Researcher: A loop phenylalanine, with a second one right beside it, marks this site on a NUDIX hydrolase from Hydrogenophilaceae.

The target sequence is: MKGGALGGARGIPTAVQVLLLNPKKEVLFQLRRGTGFFDGYWSLPGGHVEPDESLGAAACRELAEELGITVQACDLHPIGVIHRRSDTNRIEFLFSLVRWQGTPLLCEPHRAHALQWAPQDTPPAPLVPYLEAIWTKLGKQWFFELGW

The starting minibinder, 87 residues long, is: QEEPYEEGFLTEEDTEKIASNALEVIKEGEDGSRSKRDLRYIVEDLLNMMYINMGDDYVDEVLSKAREMGLSESLLEFIEEIAEELE

Predicted structure:
């Protein structure tokens, strides 16, 4: 078997996702649009980690690009890792965040249709399948393998 | 008592639907509405999905579907270039 996307000279794609928590303990979700993958599903802000970019830097950059907020990397708290094999083979690094400068706004309307604050125990539907699978286990389990 | 997520692979139908949506986004992006870096990530994710869900000859399957959907030769070459870089 040739290497392809998973076995070639490049490593496994990595991404970051961030649970923004407001004082009411609501999480900010975004409704995917124009991404090609799980469009029409609710997800978390985040995205691909660029070459030569740390996880913290990627999270801060994505939050600035998508939401227009300023975040210090030291305020990001790692809460889990998902190694998923579903639509793609990918490692997702999850952070929580309770502190930022600015008001989250939909800054990339070509990639997301809406932002919604929702209580953590009642996320909007439909949630992307890999988040749906682990949602109630966050805070109880650190490492997740899905689709293996 | 069912686990919410038990399968490692999408159904063939799910995979076809996602592939069509991704290719449509790529096709629409040729008008300059999306950066080449954005398009590159979408192509990479598509190839990754096809590799893990469809098996052998995944590049040929992507290109065949792209031709059926009317993607330009320039986009087909873009997809091939990325596939070669990922190998």
């Amino acid at each position: 078997m040739k290497g392809g996307a998973l076995g070639g000279a490049r490593g496994i794609p990595t991404a970051v996702q961030v649970l923004l928590l407001n004082p009411k303990k609501e999480v900010l979700f975004q409704l995917r649009r124009g991404t090609g993958f799980f469009d029409g599903y609710w997800s978390l802000p985040g995205g691909h980690v660029e070459p030569d970019e740390s996880l913290g830097a990627a999270a801060c950059r994505e939050l600035a690009e998508e939401l227009g907020i300023t975040v210090q990397a030291c305020d990001l708290h790692p809460i889990g890792v998902i190694h998923r094999r579903s639509d793609t083979n990918r490692i997702e690094f999850l952070f929580s965040l309770v502190r930022w400068q600015g008001t989250p706004l939909l800054c990339e309307p070509h990639r997301a249709h809406a932002l919604q604050w929702a209580p953590q125990d009642t996320p909007p539907a439909p949630l992307v399948p890999y988040l749906e699978a682990i949602w109630t286990k966050l805070g109880k389990q650190w490492f997740f393998e899905l689709g293996w | 008592q069912e686990e919410p997520y038990e399968e490692g692979f999408l159904t063939e139908e799910d995979t076809e639907k996602i592939a069509s949506n991704a290719l449509e986004v790529i096709k629409e992006g040729e008008d300059g509405s999306r950066s080449k870096r954005d398009l590159r990530y979408i192509v990479e994710d598509l190839l990754n999905m096809m590799y893990i869900n469809m098996g052998d000859d995944y590049v040929d399957e992507v290109l065949s579907k792209a031709r059926e959907m009317g993607l330009s030769e320039s986009l087909l070459e873009f997809i091939e270039e990325i596939a070669e870089e990922l190998e």

How do they meet?

Modeller: Every structure and binding change here is a computed prediction, not a measurement. Binder Ile18, Ala22, Asp45 and Met49, from the first two helices, surround that phenylalanine, target Phe37. Each design mutates the template, meaning the best binder so far.

Researcher: What about isoleucine in place of Val25, aspartate in place of Asn48 and leucine in place of Ile52? Val25 touches target Gly34, and the other two meet target Thr88 and Asn89.

Modeller: Predicted binding is about the same, so the template stays. The pose shifts, and Asp48 trades a hydrogen bond to target Asn89's backbone for a salt bridge with target Arg10, perhaps an even exchange.

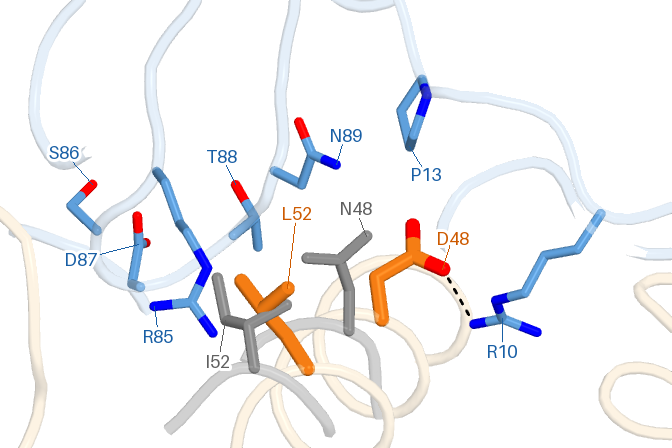
Leucine in place of Ile52 and aspartate in place of Asn48 near target Arg10 and Asn89, with old side chains gray, new ones orange and target residues blue. The close-ups each come from a single predicted structure, whose polar contacts are dashed; a bond that most other predictions lack is treated as absent in the text.

Researcher: And lysine in place of Phe9, a loop residue against target Arg85, with threonine in place of Ile42, which grazes target Thr35 and Phe37?

Modeller: The modelled interaction gets stronger, and both mutations are kept. Lys9 has no steady partner and Thr42 still only grazes the target, but binder Leu10 now meets target Ser86, so the loop may settle better.

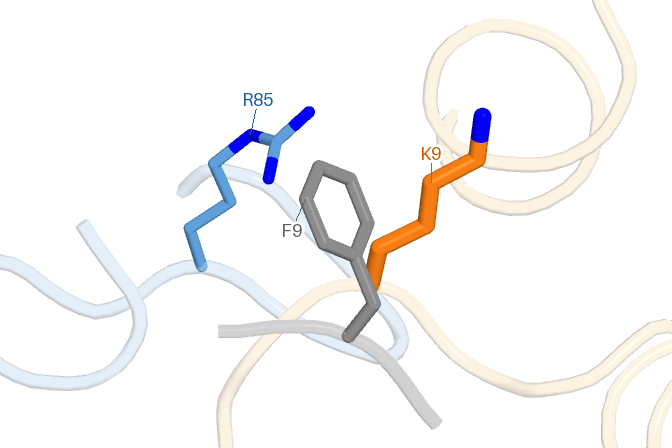
Lysine in place of Phe9, beside target Arg85.

Researcher: Take proline in place of Glu3, asparagine in place of Arg37 and phenylalanine in place of Leu86. Glu3 brushes target Tyr41, Arg37 pairs with target Glu50 and Glu65, and Leu86 touches target Ala5.

Modeller: That is a poorer predicted binder. Asn37 hydrogen-bonds to target Glu50, probably too little to replace two salt bridges.

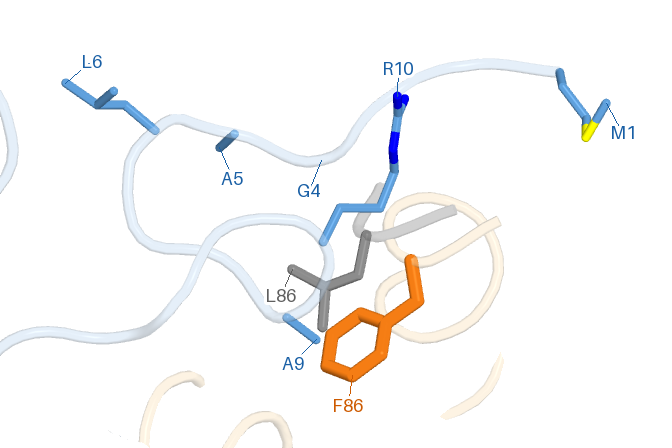
Phenylalanine in place of Leu86, near target Ala5 and Arg10.

Researcher: What of aspartate in place of Asn48, arginine in place of Asn53 and aspartate in place of Glu73? The asparagines bond to the target backbone at Asn89 and Ser86, while Glu73 has no steady contact.

Modeller: Predicted binding hardly changes, and the template stands. Both bonds go as the pose shifts, possibly offset by new packing on target Gly34, Arg111 and Gly147.

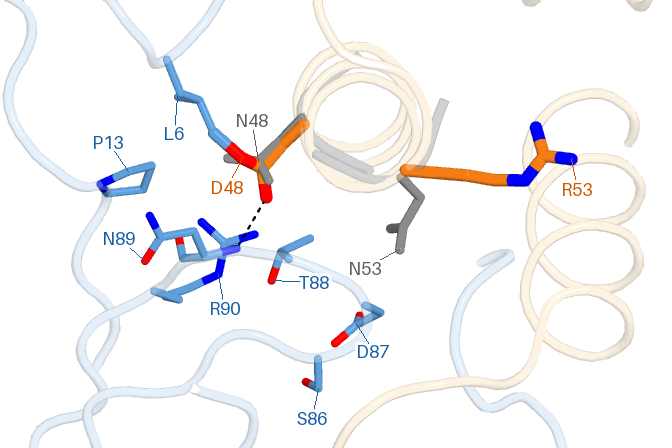
Aspartate in place of Asn48 and arginine in place of Asn53, along target Ser86 to Arg90.

Researcher: Consider glutamine in place of Ile18, valine in place of Ile52 and methionine in place of Glu61. Ile18 rests on target Phe37, Ile52 on target Arg85 and Thr88, and Glu61 lacks a partner.

Modeller: This better predicted binder becomes the template. Gln18 lies against target Phe38 and hydrogen-bonds to its backbone, while Val52 adds target Asn89. Either could help, since an amide can satisfy exposed backbone and a smaller side chain may sit closer.

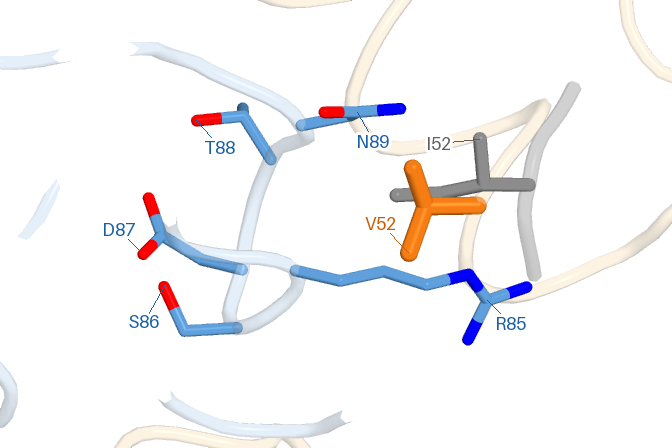
Valine in place of Ile52, along target Arg85 to Asn89.

Researcher: How about threonine in place of Val25, tyrosine in place of Arg40 and asparagine in place of Tyr41? Val25 skims target Gly34 to Gly36, Arg40 is near target Arg10, and binder Tyr41 leans on target His48.

Modeller: Predicted binding is much weaker, although Tyr40 removes a like-charge pairing. Asn41 still touches target His48 and bonds to target Glu50, but may be a poor substitute for a ring. Binder Tyr5 also loses packing.

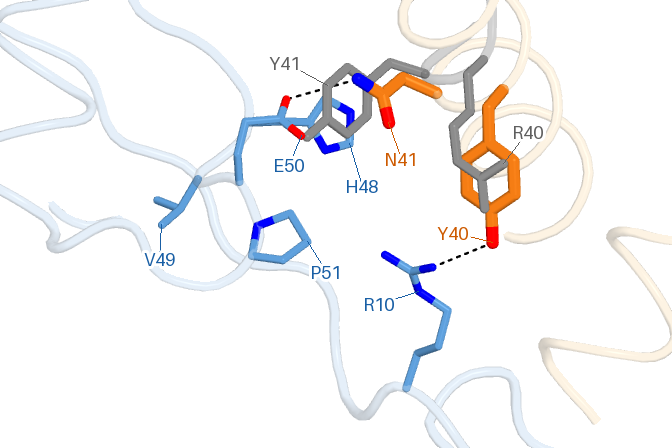
Asparagine in place of Tyr41 and tyrosine in place of Arg40, near target Arg10, His48 and Glu50.

Researcher: And histidine in place of Gln18, glutamate in place of Arg37 and isoleucine in place of Val52? The originals meet, respectively, target Phe38, the two glutamates and the Arg85 loop.

Modeller: The modelled interaction gets far weaker. Ile52 keeps the same partners, but His18 lacks the backbone bond and Glu37 loses both salt bridges, probably repelled by the acidic patch.

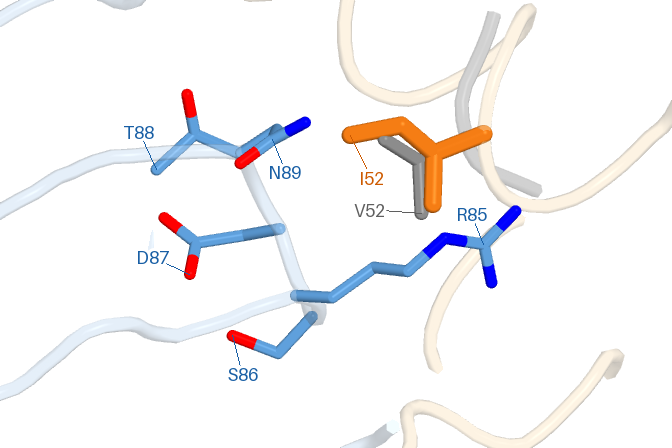
Isoleucine in place of Val52, near target Arg85, Thr88 and Asn89.

Researcher: What happens with phenylalanine in place of both Gln18 and Met49, which touch target Phe38 and Phe37 respectively?

Modeller: It is a far poorer predicted binder. No reliable pose emerges, so crowding by the two rings is only a guess.

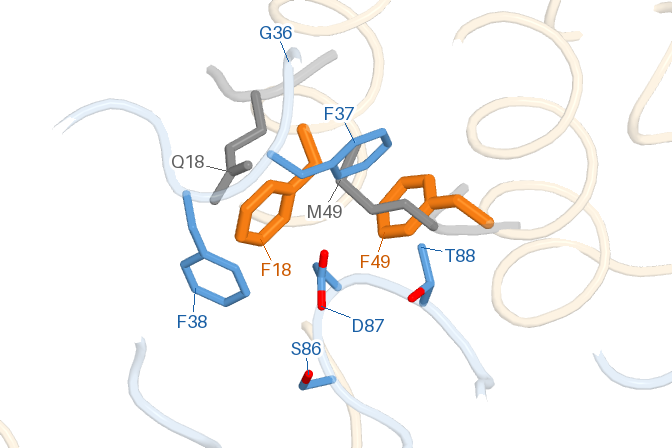
Phenylalanine in place of Met49 and Gln18, near target Phe37, Phe38 and Asp87.

Researcher: Suppose we have leucine in place of Pro4, alanine in place of Asp14 and arginine in place of Glu80. None of the originals steadily touches the target.

Modeller: Predicted binding is stronger, and all three carry forward. Leu4 nestles against target Phe38 and Tyr41, and binder Tyr5 gains hydrogen bonds to target Ser86 and Asp87. Covering those rings with a nonpolar side chain plausibly helps, though it is not tested alone.

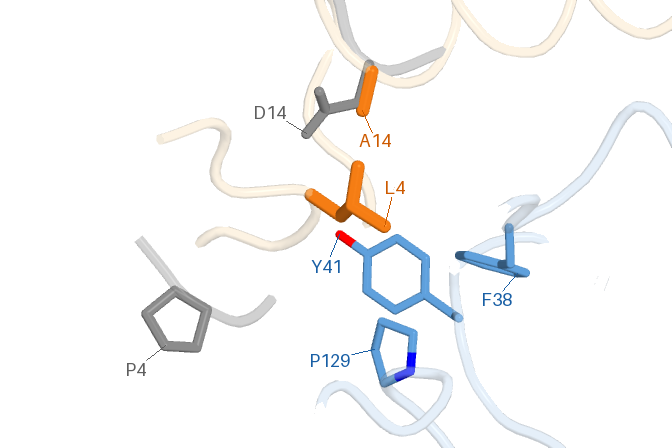
Leucine in place of Pro4 and alanine in place of Asp14, with target Phe38, Tyr41 and Pro129 and the old binder laid onto the new pose.

Researcher: What about histidine in place of both Tyr5 and Leu10, with valine in place of Asn48? All three originals hydrogen-bond to the target's Ser86 to Asn89 stretch, Leu10 through its backbone.

Modeller: Predicted binding is far weaker. Those bonds vanish and binder Leu4 loses its aromatic partners, suggesting that the binder's N-terminal loop lifts away.

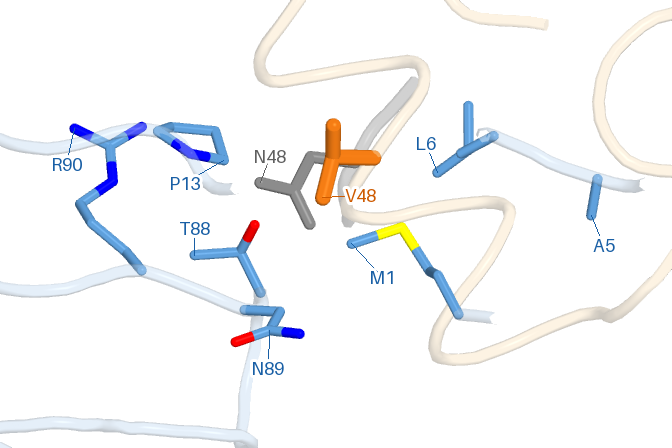
Valine in place of Asn48, near target Leu6, Thr88 and Asn89.

Researcher: And glycine in place of Glu7, in that loop, with tryptophan in place of Phe78, in the fourth helix? Neither original has a steady target contact.

Modeller: The modelled interaction gets stronger, making this the template. Neither new residue has a steady contact either, so the contacts leave the gain unexplained.

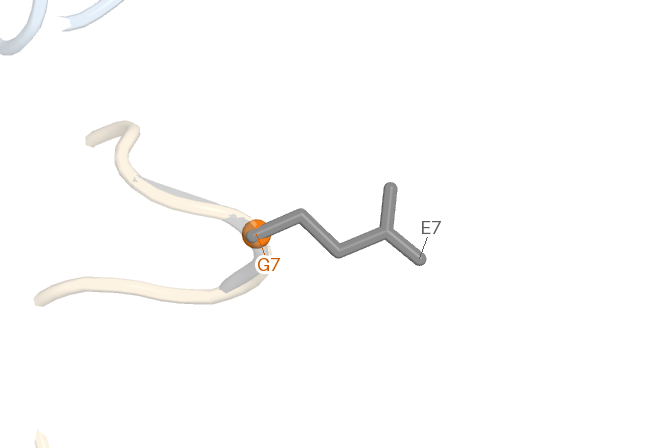
Glycine in place of Glu7, with no target residue close enough to draw.

Researcher: Take phenylalanine in place of Gln18, glutamate in place of Tyr41 and lysine in place of Leu86. On the target, Gln18 touches Phe37 and Phe38, binder Tyr41 touches His48, and Leu86 touches Leu6 and Arg10.

Modeller: That gives a much poorer predicted binder. Phe18 loses the backbone bond, Glu41 sits near target Glu50 and Glu62, and Lys86 disengages. Each could contribute.

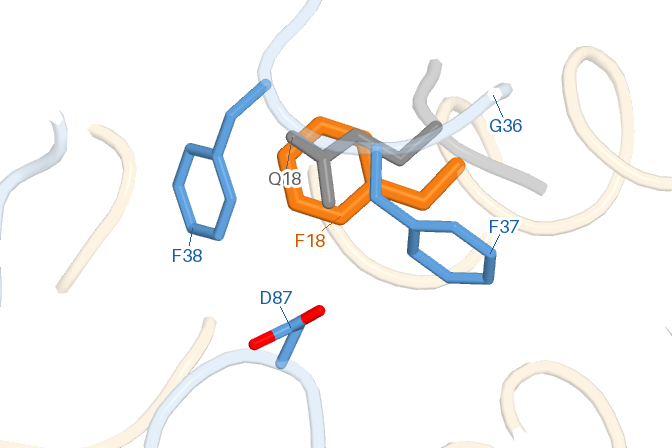
Phenylalanine in place of Gln18, near target Phe37, Phe38 and Asp87.

Researcher: What if glutamate in place of Tyr41 comes with phenylalanine in place of Met49, changing the partners of target His48 and Phe37?

Modeller: The modelled interaction gets much weaker. Glu41 gains a salt bridge with target Arg111, but repulsion from target Glu50 and Glu62 may outweigh it. Phe49 keeps target Phe37, while binder Leu4 loses its packing.

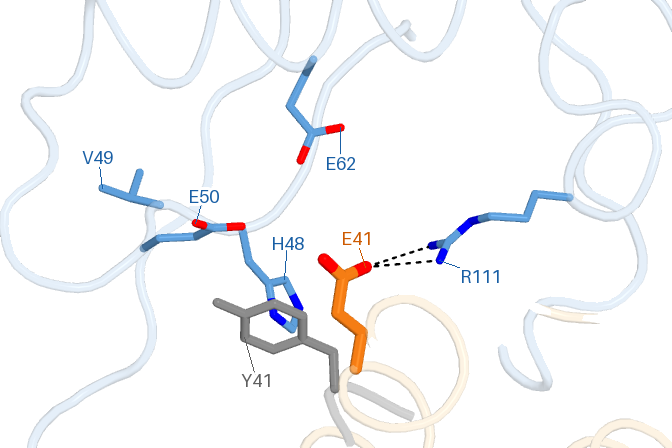
Glutamate in place of Tyr41, near target His48, Glu50, Glu62 and Arg111.

Researcher: How about phenylalanine in place of Tyr5, with tyrosine in place of both Leu10 and Asn48? These again are the residues bonded along target Ser86 to Asn89.

Modeller: Predicted binding is much weaker. All three rings find packing, but the hydrogen bonds are gone. Phe5 lacks tyrosine's hydroxyl, which may account for part of the loss.

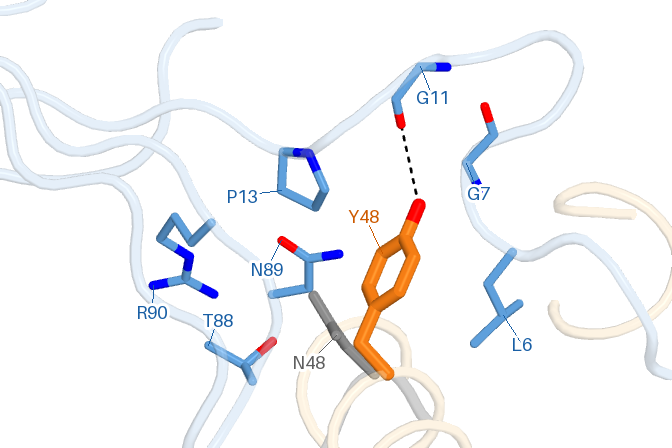
Tyrosine in place of Asn48, near target Leu6, Pro13 and Asn89.

Researcher: And asparagine in place of Lys9, now against target Gly147 and near Arg85, with serine in place of Glu87, which touches target Lys2?

Modeller: It is a poorer predicted binder. Both new residues only brush the target, and binder Tyr5 loses its hydrogen bonds, so both ends of the binder may loosen.

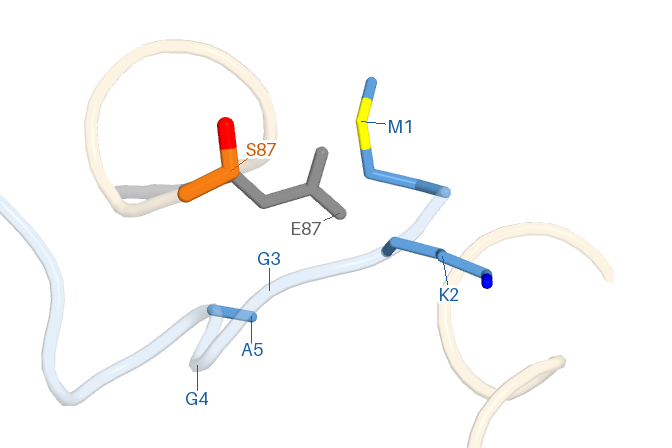
Serine in place of Glu87, beside target Met1 to Ala5.

Researcher: What of proline in place of Asp56, a loop residue without a target partner, and lysine in place of Glu87, the contact for target Lys2?

Modeller: The modelled interaction gets weaker. Lys87 leaves target Lys2, as like charges might, though the proline could also strain its loop.

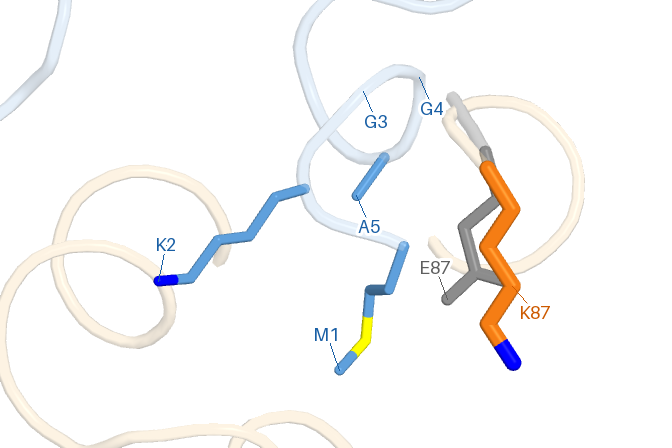
Lysine in place of Glu87, near target Lys2 and Ala5.

Researcher: Consider methionine in place of Asn48, valine in place of Tyr51 and phenylalanine in place of Glu87. Asn48 bonds to target Asn89, it and Tyr51 touch target Leu6, and Glu87 meets target Lys2.

Modeller: Predicted binding is weaker. Met48 packs without the bond, and none of the three holds target Leu6 or Lys2, suggesting a looser grip on the target's N-terminus.

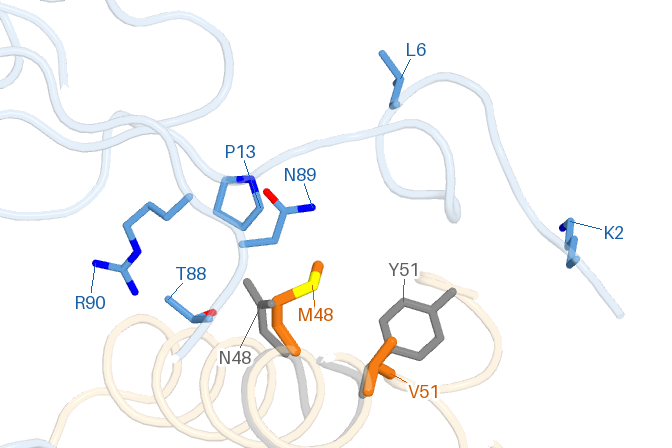
Methionine in place of Asn48 and valine in place of Tyr51, near target Leu6, Pro13 and Asn89.

Researcher: And alanine in place of Leu4, which covers target Phe38, Tyr41 and Pro129, with aspartate in place of Asn48, bonded to target Asn89?

Modeller: This is a far poorer predicted binder. Asp48 keeps its contacts, whereas Ala4 has none and binder Tyr5 loses its hydrogen bonds. Earlier designs with Asp48 change little, so the missing leucine is the likelier cause.

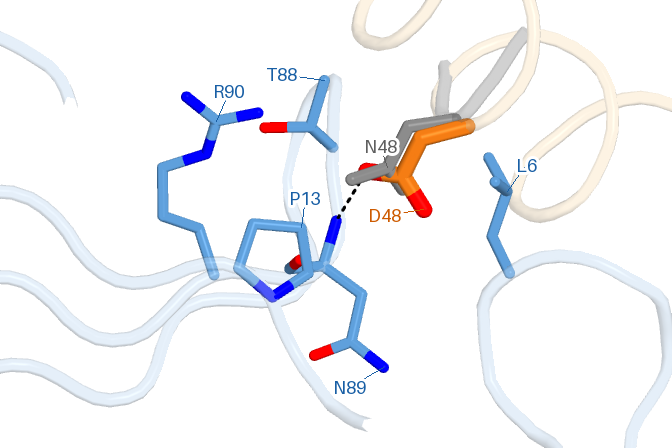
Aspartate in place of Asn48, near target Leu6, Thr88 and Asn89.

Researcher: What about leucine in place of Tyr5, glutamine in place of Val52 and tryptophan in place of Glu87? Tyr5 bonds to target Ser86 and Asp87, Val52 rests on the same loop, and Glu87 touches target Lys2.

Modeller: The modelled interaction gets weaker. Gln52 and Trp87 retain their partners, while Leu5 keeps some packing but neither hydrogen bond, which may be the main cost.

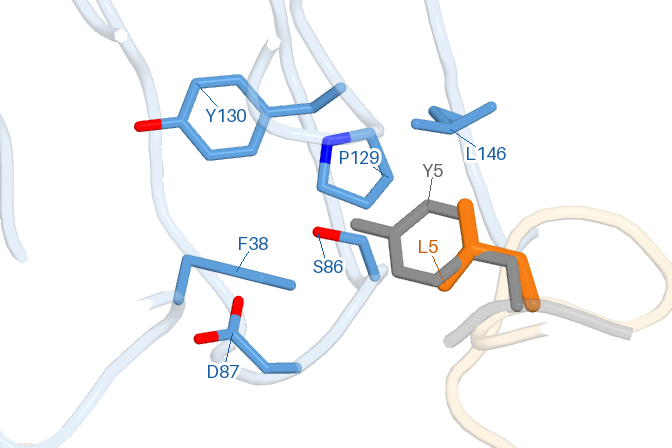
Leucine in place of Tyr5, near target Phe38, Ser86, Asp87 and Pro129.

Researcher: Which design comes out best overall?

Modeller: The template that gains Gly7 and Trp78, a far better predicted binder than the start. It also carries Leu4, Lys9, Ala14, Gln18, Thr42, Val52, Met61 and Arg80.

Its sequence is: QEELYEGGKLTEEATEKQASNALEVIKEGEDGSRSKRDLRYTVEDLLNMMYVNMGDDYVDMVLSKAREMGLSESLLEWIREIAEELE

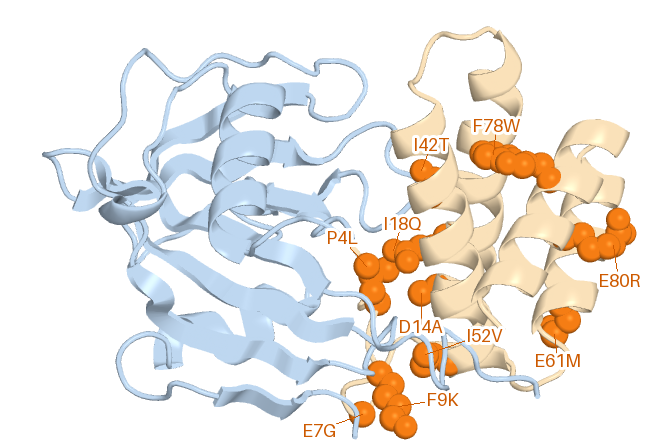
The final complex, with the target pale blue, the binder pale orange and side chains that differ from the start as orange spheres.

Researcher: What does this target want from a binder?

Modeller: The predictions favor covering target Phe37 and Phe38 with nonaromatic, nonpolar side chains, namely binder Leu4, Leu10, Ala22 and Met49, alongside Gln18, whose amide reaches the backbone. Along target Arg85 to Asn89, they favor hydrogen bonds from binder Tyr5 and Asn48, with compact packing from Val52.

They also favor a positive residue at binder position 37 facing target Glu50 and Glu65, a ring at 41 against target His48, and glutamate at 87 beside target Lys2. Binder Asp45 links target His48 and Arg90, though no mutation tests it.

The predictions discourage acids at binder positions 37 and 41, rings at 18 and 49, a tiny side chain at 4, hydrophobic replacements at 48 and loss of the hydroxyl at 5. Because the mutations come in groups, each of these preferences remains an inference.